The target is a bacterial four helix bundle protein, possibly just one domain of it.

Target sequence: MGNFKDLKAWQHARKLAILSKGAIACLPESERYALADQWRRAAYSVALNIAEGASRRGIKDFRKYLDIARSSLHEVEAILDLVAALDYFRPEDLAQIHAVRQECARTVYGLLRRLPDGPRQPGR

Starting minibinder sequence: MSPEVRARLHELAGQIKEIAKDLGSEENRAELARVGDQFMKLYFENAEDDKDPVLWSVYIFLLSQ

In silico complex, binder last:
């Protein structure tokens, strides 16, 4: 009935990965195995962890992988700030990536809020 | 999970599948919210380690709404 592709969080994460690939290609060669690699890993991690959590069938696993995706979204935010501060991009060049990251973060947070914090009482 | 709770969850899942056949209807969207909330509450209370693919697929569907 449902699968991970129906989740808005995943759809935003997919778009974030696509936009990040394009922006990463604009980084200088000196960053190939440094910031470009870290950015690529973080951006792809968002989509892949949402898909992994939804595919494993279970609330605990889903929460775990959504938390990993949320952490990767914070890493992307930090990387976007760094690449602007290092003058690799003008602020307007990053506006769409920032907007998509924010929508992804909002929808990941929305999913996490709809999950219980855990079992009411462990092992009654 | 108890057999009684599992049977109830599958009953709710069947209702959700029928309602989902036409979500252009405002009546069906309202009914989905009502029945979906019942499913979500019961599932969270009972299904922490459950791996039933039918119940999980309905859960993911409800989250996508």
């Amino acid at each position: 009935m449902g699968n991970f592709k129906d989740l808005k969080a995943w759809q935003h994460a997919r778009k974030l990965a696509i936009l990040s690939k394009g922006a990463i290609a604009c980084l200088p060669e000196s960053e190939r195995y440094a910031l470009a690699d870290q950015w690529r890993r973080a951006a792809y991690s968002v989509a892949l962890n949402i898909a992994e959590g939804a595919s494993r069938r279970g609330i605990k696993d889903f929460r775990k992988y959504l938390d990993i995706a949320r952490s990767s979204l914070h890493e992307v935010e930090a990387i976007l700030d760094l690449v602007a501060a290092l003058d690799y991009f003008r602020p307007e060049d990053l506006a769409q990536i920032h907007a998509v990251r924010q929508e992804c973060a909002r929808t990941v947070y929305g999913l996490l809020r709809r999950l219980p914090d855990g079992p009411r009482q462990p092992g009654r | 999970m108890s057999p009684e709770v599992r049977a109830r969850l599958h009953e709710l899942a069947g209702q959700i599948k029928e309602i989902a056949k036409d979500l252009g209807s405002e009546e069906n969207r309202a009914e989905l919210a009502r029945v979906g909330d019942q499913f979500m509450k019961l599932y969270f209370e009972n299904a922490e380690d459950d791996k039933d693919p039918v119940l999980w697929s309905v859960y993911i569907f409800l989250l996508s709404q």

All structures and binding changes here are computed predictions, not lab measurements.

## Variant 1: Glu48→His

Binder Glu48, in a loop, only grazes target Ile59 and Lys60. The modeled complex suggests that Glu48→His, versus the starting design, does not change binding.

Histidine is just as peripheral. Binder Lys51 loses its hydrogen bond to the target's Arg57 backbone, and binder Leu63 leaves target Phe62, at no evident cost. The starting design remains the running best.

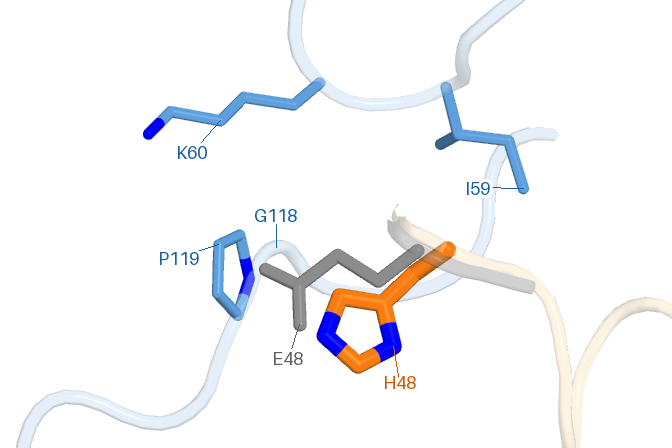
Glu48→His near target Ile59 and Lys60, with the old side chain gray, the new one orange and target residues blue. Here and below, any dashes link polar atoms that lie close in one sampled model; the text goes by what most predictions agree on, which may be fewer bonds.

## Variant 2: Trp56→Leu + Leu63→Tyr

In binder helix 3, Trp56 hydrogen-bonds to the target's Ala54 backbone and lies against Ala54, Arg57, Gly58, Ile59 and Phe62. Binder Leu63 contacts target Phe62, Leu111 and Arg114, making a backbone hydrogen bond to Arg114. The pair is a large predicted loss for binding.

The binder can no longer be placed reliably. Leucine lacks tryptophan's broad ring and NH donor, and tyrosine may crowd position 63, so either could be responsible.

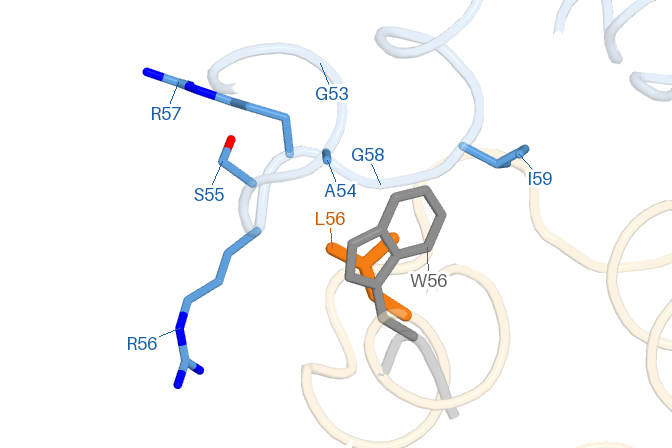
Trp56→Leu beside target Ala54, Arg57, Gly58 and Ile59.

## Variant 3: Leu63→Phe

Binder Leu63, nestled against target Phe62, Leu111 and Arg114, now changes alone. With Leu63→Phe, the binder's predicted hold on the target loosens.

Phenylalanine keeps those contacts and adds target Leu115, so lost contacts are not the explanation. A rigid ring may fit this spot less comfortably than leucine.

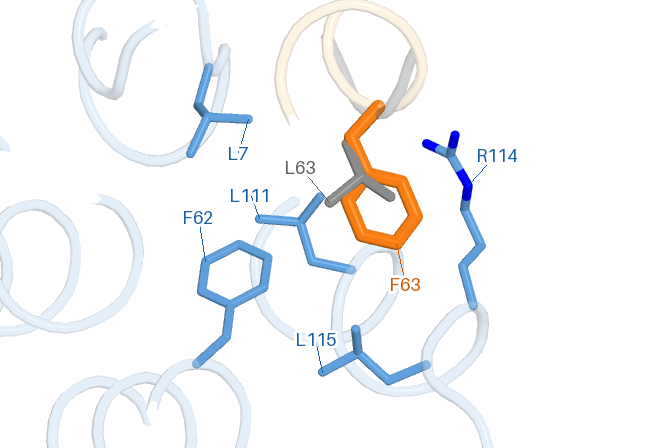
Leu63→Phe among target Phe62, Leu111, Arg114 and Leu115.

## Variant 4: Asp49→Glu

Binder Asp49, in the loop, brushes target Lys60. Given Asp49→Glu, the binder will likely bind no differently.

The longer acid finds no lasting partner, and binder Lys51 again loses its hydrogen bond to the target's Arg57 backbone. Neither contact seems to matter much here.

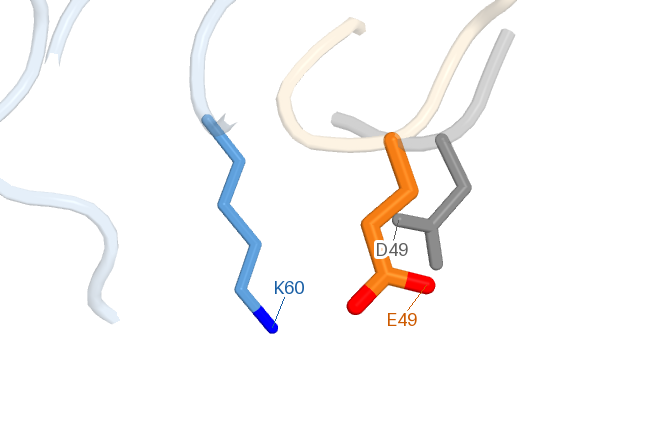
Asp49→Glu near target Lys60.

## Variant 5: Lys51→Tyr

Binder Lys51, also in the loop, hydrogen-bonds to the backbone of target Arg56 and Arg57, rests on Arg57 and forms a salt bridge with Asp61. The modeled complex suggests that Lys51→Tyr loosens binding relative to the running best.

Tyrosine keeps only the packing against Arg57. Binder Pro53 and Trp56 lose touch with that arginine, and binder Phe44 with target Arg114. Lysine's charged tip probably ties this loop down in a way a neutral ring cannot.

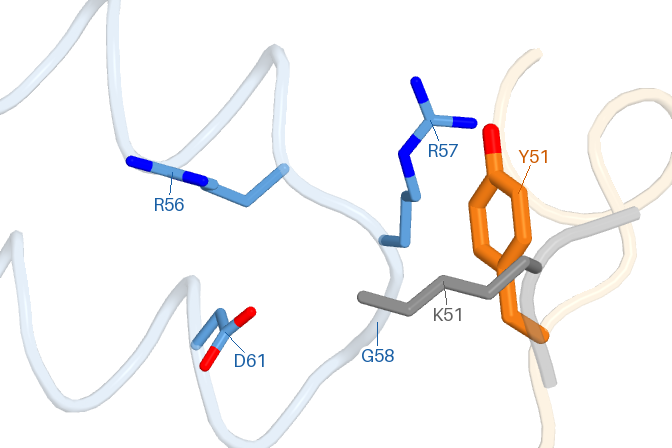
Lys51→Tyr beside target Arg56, Arg57 and Asp61.

## Variant 6: Phe44→Met + Ile60→Gln

Phe44, in binder helix 2, lies against target Ile59, Arg114, Leu115 and Pro116. Ile60, in binder helix 3, meets target Gly2, Asn3, Ala54 and Phe62. Together the mutations are a predicted loss for binding.

No dependable arrangement of the complex emerges. Glutamine's amide may be a poor match for the nonpolar Ala54 and Phe62, but its effect cannot be separated from methionine's.

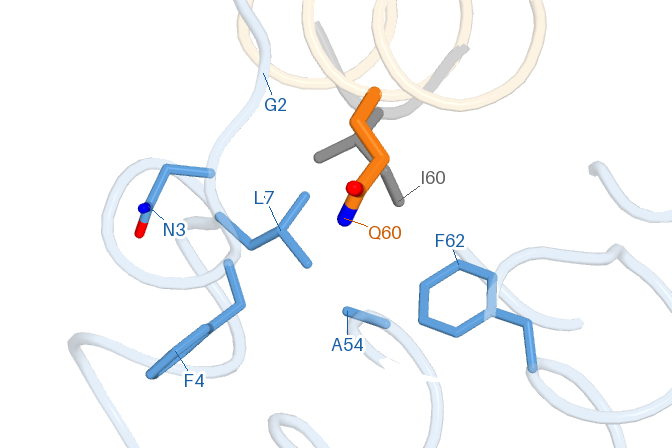
Ile60→Gln among target Gly2, Asn3, Ala54 and Phe62.

## Variant 7: Asp50→Phe + Leu63→Arg

Binder loop residue Asp50 skims target Arg57 and Gly58, while binder Leu63 sits against target Phe62, Leu111 and Arg114. With both mutations, the predicted hold loosens sharply.

The binder's position becomes uncertain. Arginine would bring a positive charge into a greasy patch beside target Arg114, a plausible cause, though the new ring at position 50 may also contribute.

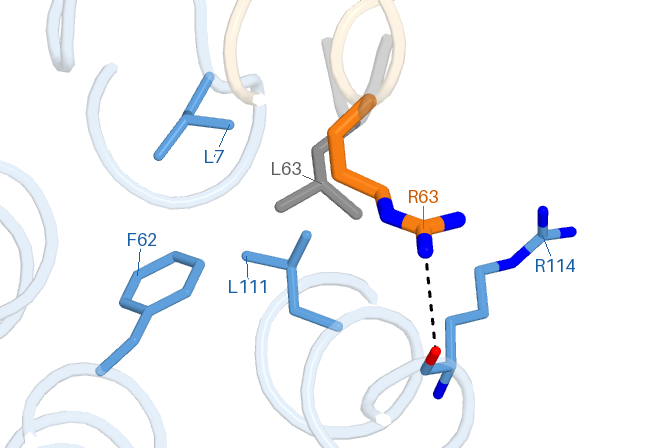
Leu63→Arg among target Leu7, Phe62, Leu111 and Arg114.

## Variant 8: Phe44→Met + Ile60→Asn

Binder Phe44 covers target Ile59 and Arg114 through Pro116, and binder Ile60 reaches target Gly2, Asn3, Ala54 and Phe62. Given this pair, the binder will likely bind much worse.

Again the model settles on no trustworthy placement. The only difference from variant 6 is asparagine for glutamine, so the steeper drop suggests that a shorter polar residue suits position 60 even less.

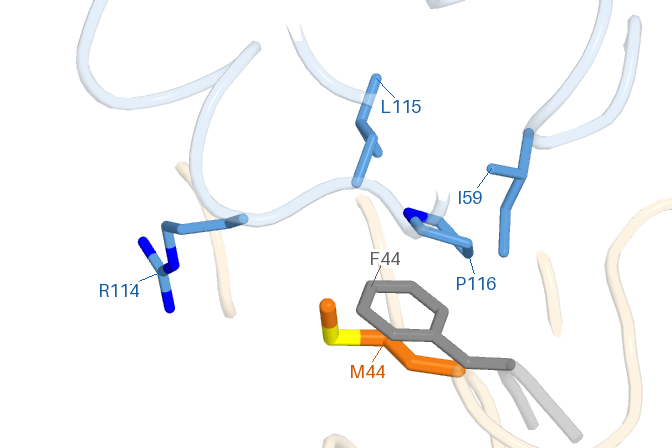
Phe44→Met beside target Ile59, Arg114, Leu115 and Pro116.

## Variant 9: Ser57→Ala + Leu63→Met

Ser57, in binder helix 3, touches target Met1 and shares a backbone hydrogen bond with Gly2. Binder Leu63 contacts target Phe62, Leu111 and Arg114. The modeled complex suggests that the pair leaves binding unchanged.

Alanine hardly reaches Met1 or Gly2. Methionine keeps Leu111 and Arg114, hydrogen bond included, but loses Phe62, which binder Tyr59 picks up as it leaves target Ile59. A flexible nonpolar chain appears to be an adequate substitute for leucine. The running best is still the starting design.

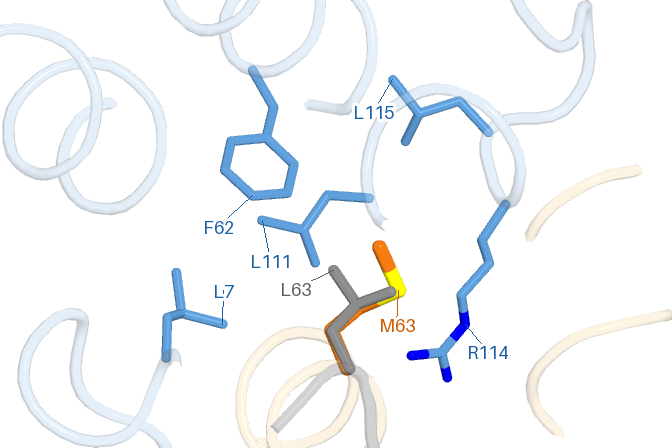
Leu63→Met among target Phe62, Leu111 and Arg114.

## Variant 10: Glu48→Trp + Asp49→Glu

Both binder loop residues make only glancing contact, Glu48 with target Ile59 and Lys60, and Asp49 with Lys60. The pair is a predicted gain for binding and becomes the running best.

Trp48 spreads across target Ile59, Lys60, Arg63 and the Pro116 to Pro119 loop, with a backbone hydrogen bond to Lys60. Glu49 forms a salt bridge with Lys60. Binder Phe44 gains target Arg120, and binder Tyr59 hydrogen-bonds to the target's Arg114 backbone, while binder Lys51 loses its bond to target Arg57.

Since Asp49→Glu alone is neutral, the large ring probably matters most, covering surface that glutamate and histidine miss. Tryptophan is not tested alone, however, and the salt bridge may help.

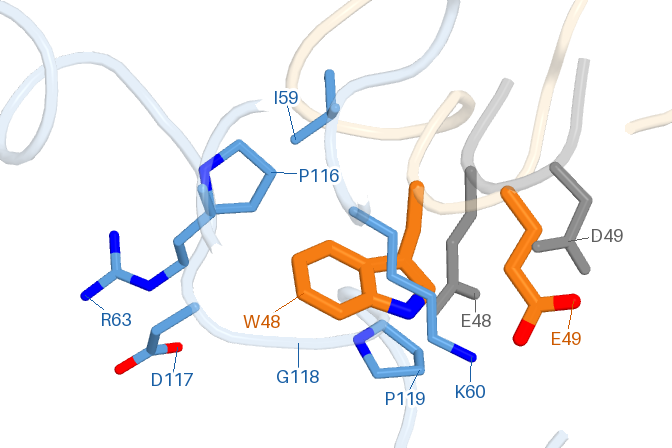
Glu48→Trp + Asp49→Glu beside target Ile59, Lys60, Arg63 and Pro116 to Pro119.

## Variant 11: Ile60→Ser

Binder Ile60 fills the space by target Gly2, Asn3, Ala54 and Phe62. With Ile60→Ser, the predicted hold loosens greatly.

No convincing complex forms, and this time position 60 alone is responsible. Small, polar serine presumably leaves a hydrophobic gap, consistent with the glutamine and asparagine variants.

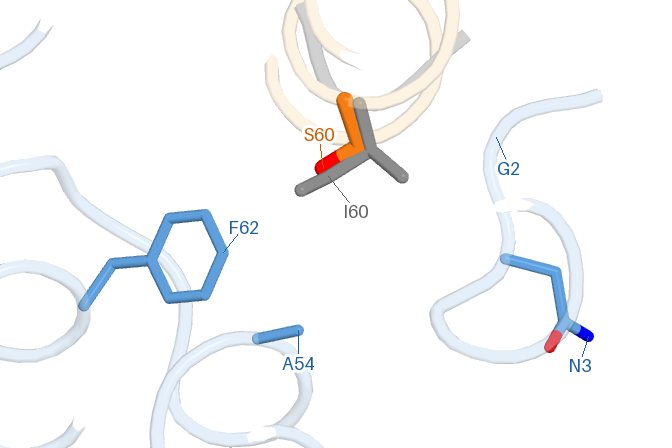
Ile60→Ser among target Gly2, Asn3, Ala54 and Phe62.

## Variant 12: Phe44→Asn

In the running best, binder Phe44 rests on target Arg114, Leu115, Pro116 and Arg120. Given Phe44→Asn, the binder will likely bind much better, and the mutation is carried forward.

Asn44 keeps Pro116 and hydrogen-bonds to the Arg114 backbone, a bond that binder Tyr59 gives up. Binder Glu49 now lies against target Lys60, and binder Lys51 regains its bond to the target's Arg57 backbone. This edge of the site, with its accessible backbone, seems to suit a compact polar group better than a bulky ring.

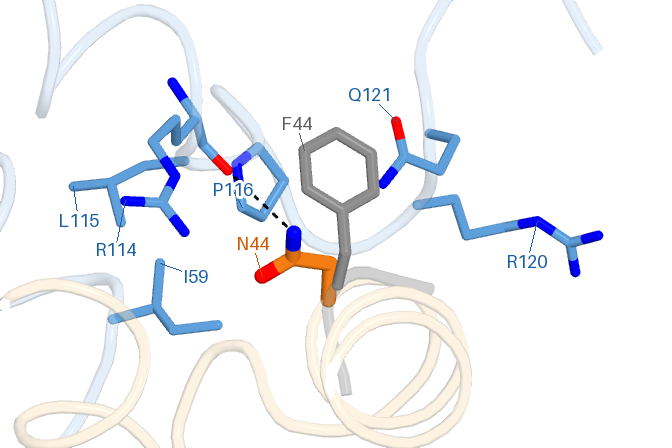
Phe44→Asn beside target Arg114, Leu115, Pro116 and Arg120.

## Variant 13: Ala47→Gln + Leu63→Val

Binder loop residue Ala47 just reaches target Ile59, and binder Leu63 meets target Phe62, Leu111 and Arg114. The modeled complex suggests that the pair greatly loosens binding versus the running best.

Gln47 stays marginal. Val63 loses Phe62 and the hydrogen bond to Arg114, and binder Trp48 slips off target Arg63. Valine may be too short, and it is a poorer helix former than leucine or methionine, but glutamine cannot be ruled out.

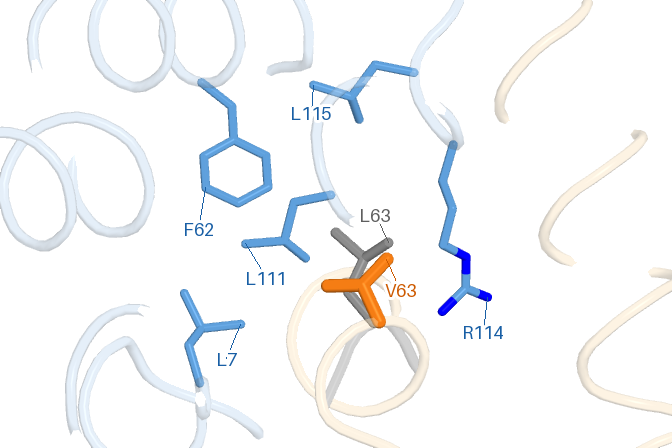
Leu63→Val near target Phe62, Leu111 and Arg114.

## Variant 14: Ala33→Glu + Trp48→Tyr

Ala33, in binder helix 2, has no stable target contact. Binder Trp48 covers target Ile59, Lys60, Arg63 and Pro116 to Pro119, with backbone hydrogen bonds to Ile59 and Lys60. The pair is predicted to be binding-neutral and is not kept.

Glu33 also stays clear of the target. Tyr48 preserves everything except the Arg63 contact, suggesting that either large aromatic can serve.

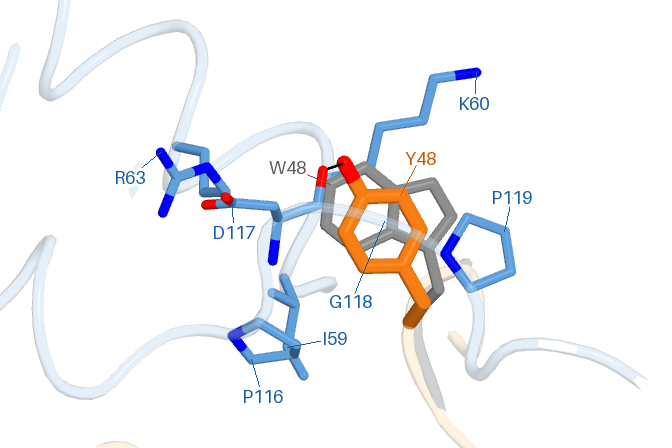
Trp48→Tyr beside target Ile59, Lys60, Arg63 and Pro116 to Pro119.

## Variant 15: Asn44→Asp

Binder Asn44 hydrogen-bonds to the target's Arg114 backbone and touches Pro116. With Asn44→Asp, the predicted hold is unchanged, so asparagine stays.

Aspartate keeps Pro116 and trades the hydrogen bond for a salt bridge with Arg114. Binder Leu63 loses target Phe62 and Arg114, hydrogen bond included. The salt bridge may compensate, or those contacts may be dispensable, in which case their loss would not explain variant 13.

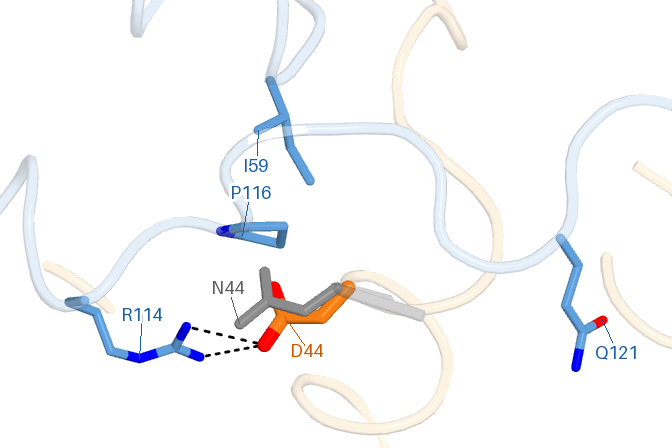
Asn44→Asp beside target Arg114 and Pro116.

## Variant 16: Glu45→Lys + Phe61→Tyr

Glu45, in binder helix 2, has no regular target partner, and Phe61, in binder helix 3, leans on target Met1. Given both mutations, the binder will likely bind no differently, and neither is kept.

Lys45 reaches target Arg124 and Tyr61 stays on Met1. These contacts with the target's chain ends are probably too exposed to be selective.

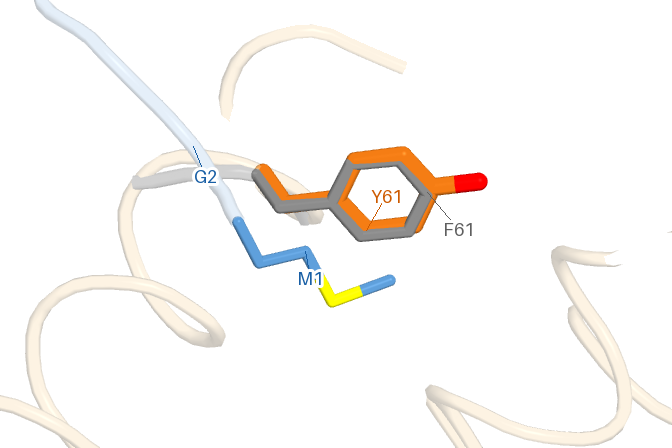
Phe61→Tyr beside target Met1 and Gly2.

## Variant 17: Val58→Ala

Val58, in binder helix 3, has only faint contact with target Met1. The modeled complex suggests that Val58→Ala does not change binding, and valine stays.

Alanine is equally marginal. Binder Ser57 swaps its packing against target Met1 for hydrogen bonds to the Met1 and Gly2 backbone, apparently an even exchange.

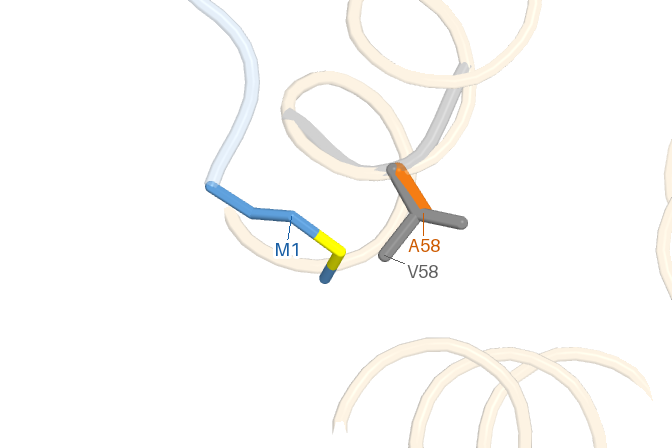
Val58→Ala near target Met1.

## What the target wants

The overall best is variant 12, which carries Phe44→Asn + Glu48→Trp + Asp49→Glu. Its complex is modeled confidently, and it is predicted to bind far better than the starting design.

Final sequence: MSPEVRARLHELAGQIKEIAKDLGSEENRAELARVGDQFMKLYNENAWEDKDPVLWSVYIFLLSQ

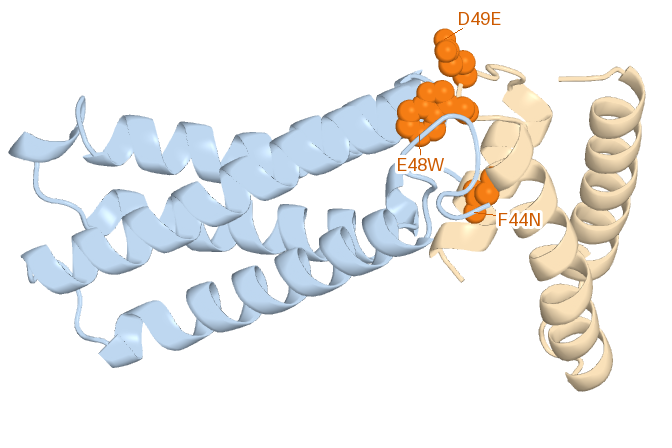
The final complex, with the target pale blue, the binder pale orange and side chains that differ from the start as orange spheres.

The predictions favor a hydrophobic core on binder helix 3: isoleucine at 60, against target Ala54 and Phe62, and leucine or methionine at 63, against target Leu111. Binder Trp56 also makes broad contact, though it is never changed alone.

Around that core, they favor tryptophan or tyrosine at binder position 48, spanning target Ile59, Lys60 and Pro116 to Pro119; lysine at 51, paired with target Asp61; and asparagine or aspartate at 44, facing target Arg114. Binder positions 33, 45, 49, 57, 58 and 61 appear to tolerate the changes tried.

The predictions argue against polar residues at binder position 60, tyrosine at 51, phenylalanine at 63 and, with Trp48 present, phenylalanine at 44. Tyrosine, arginine and valine at 63 also look unfavorable, though each is seen only alongside another mutation.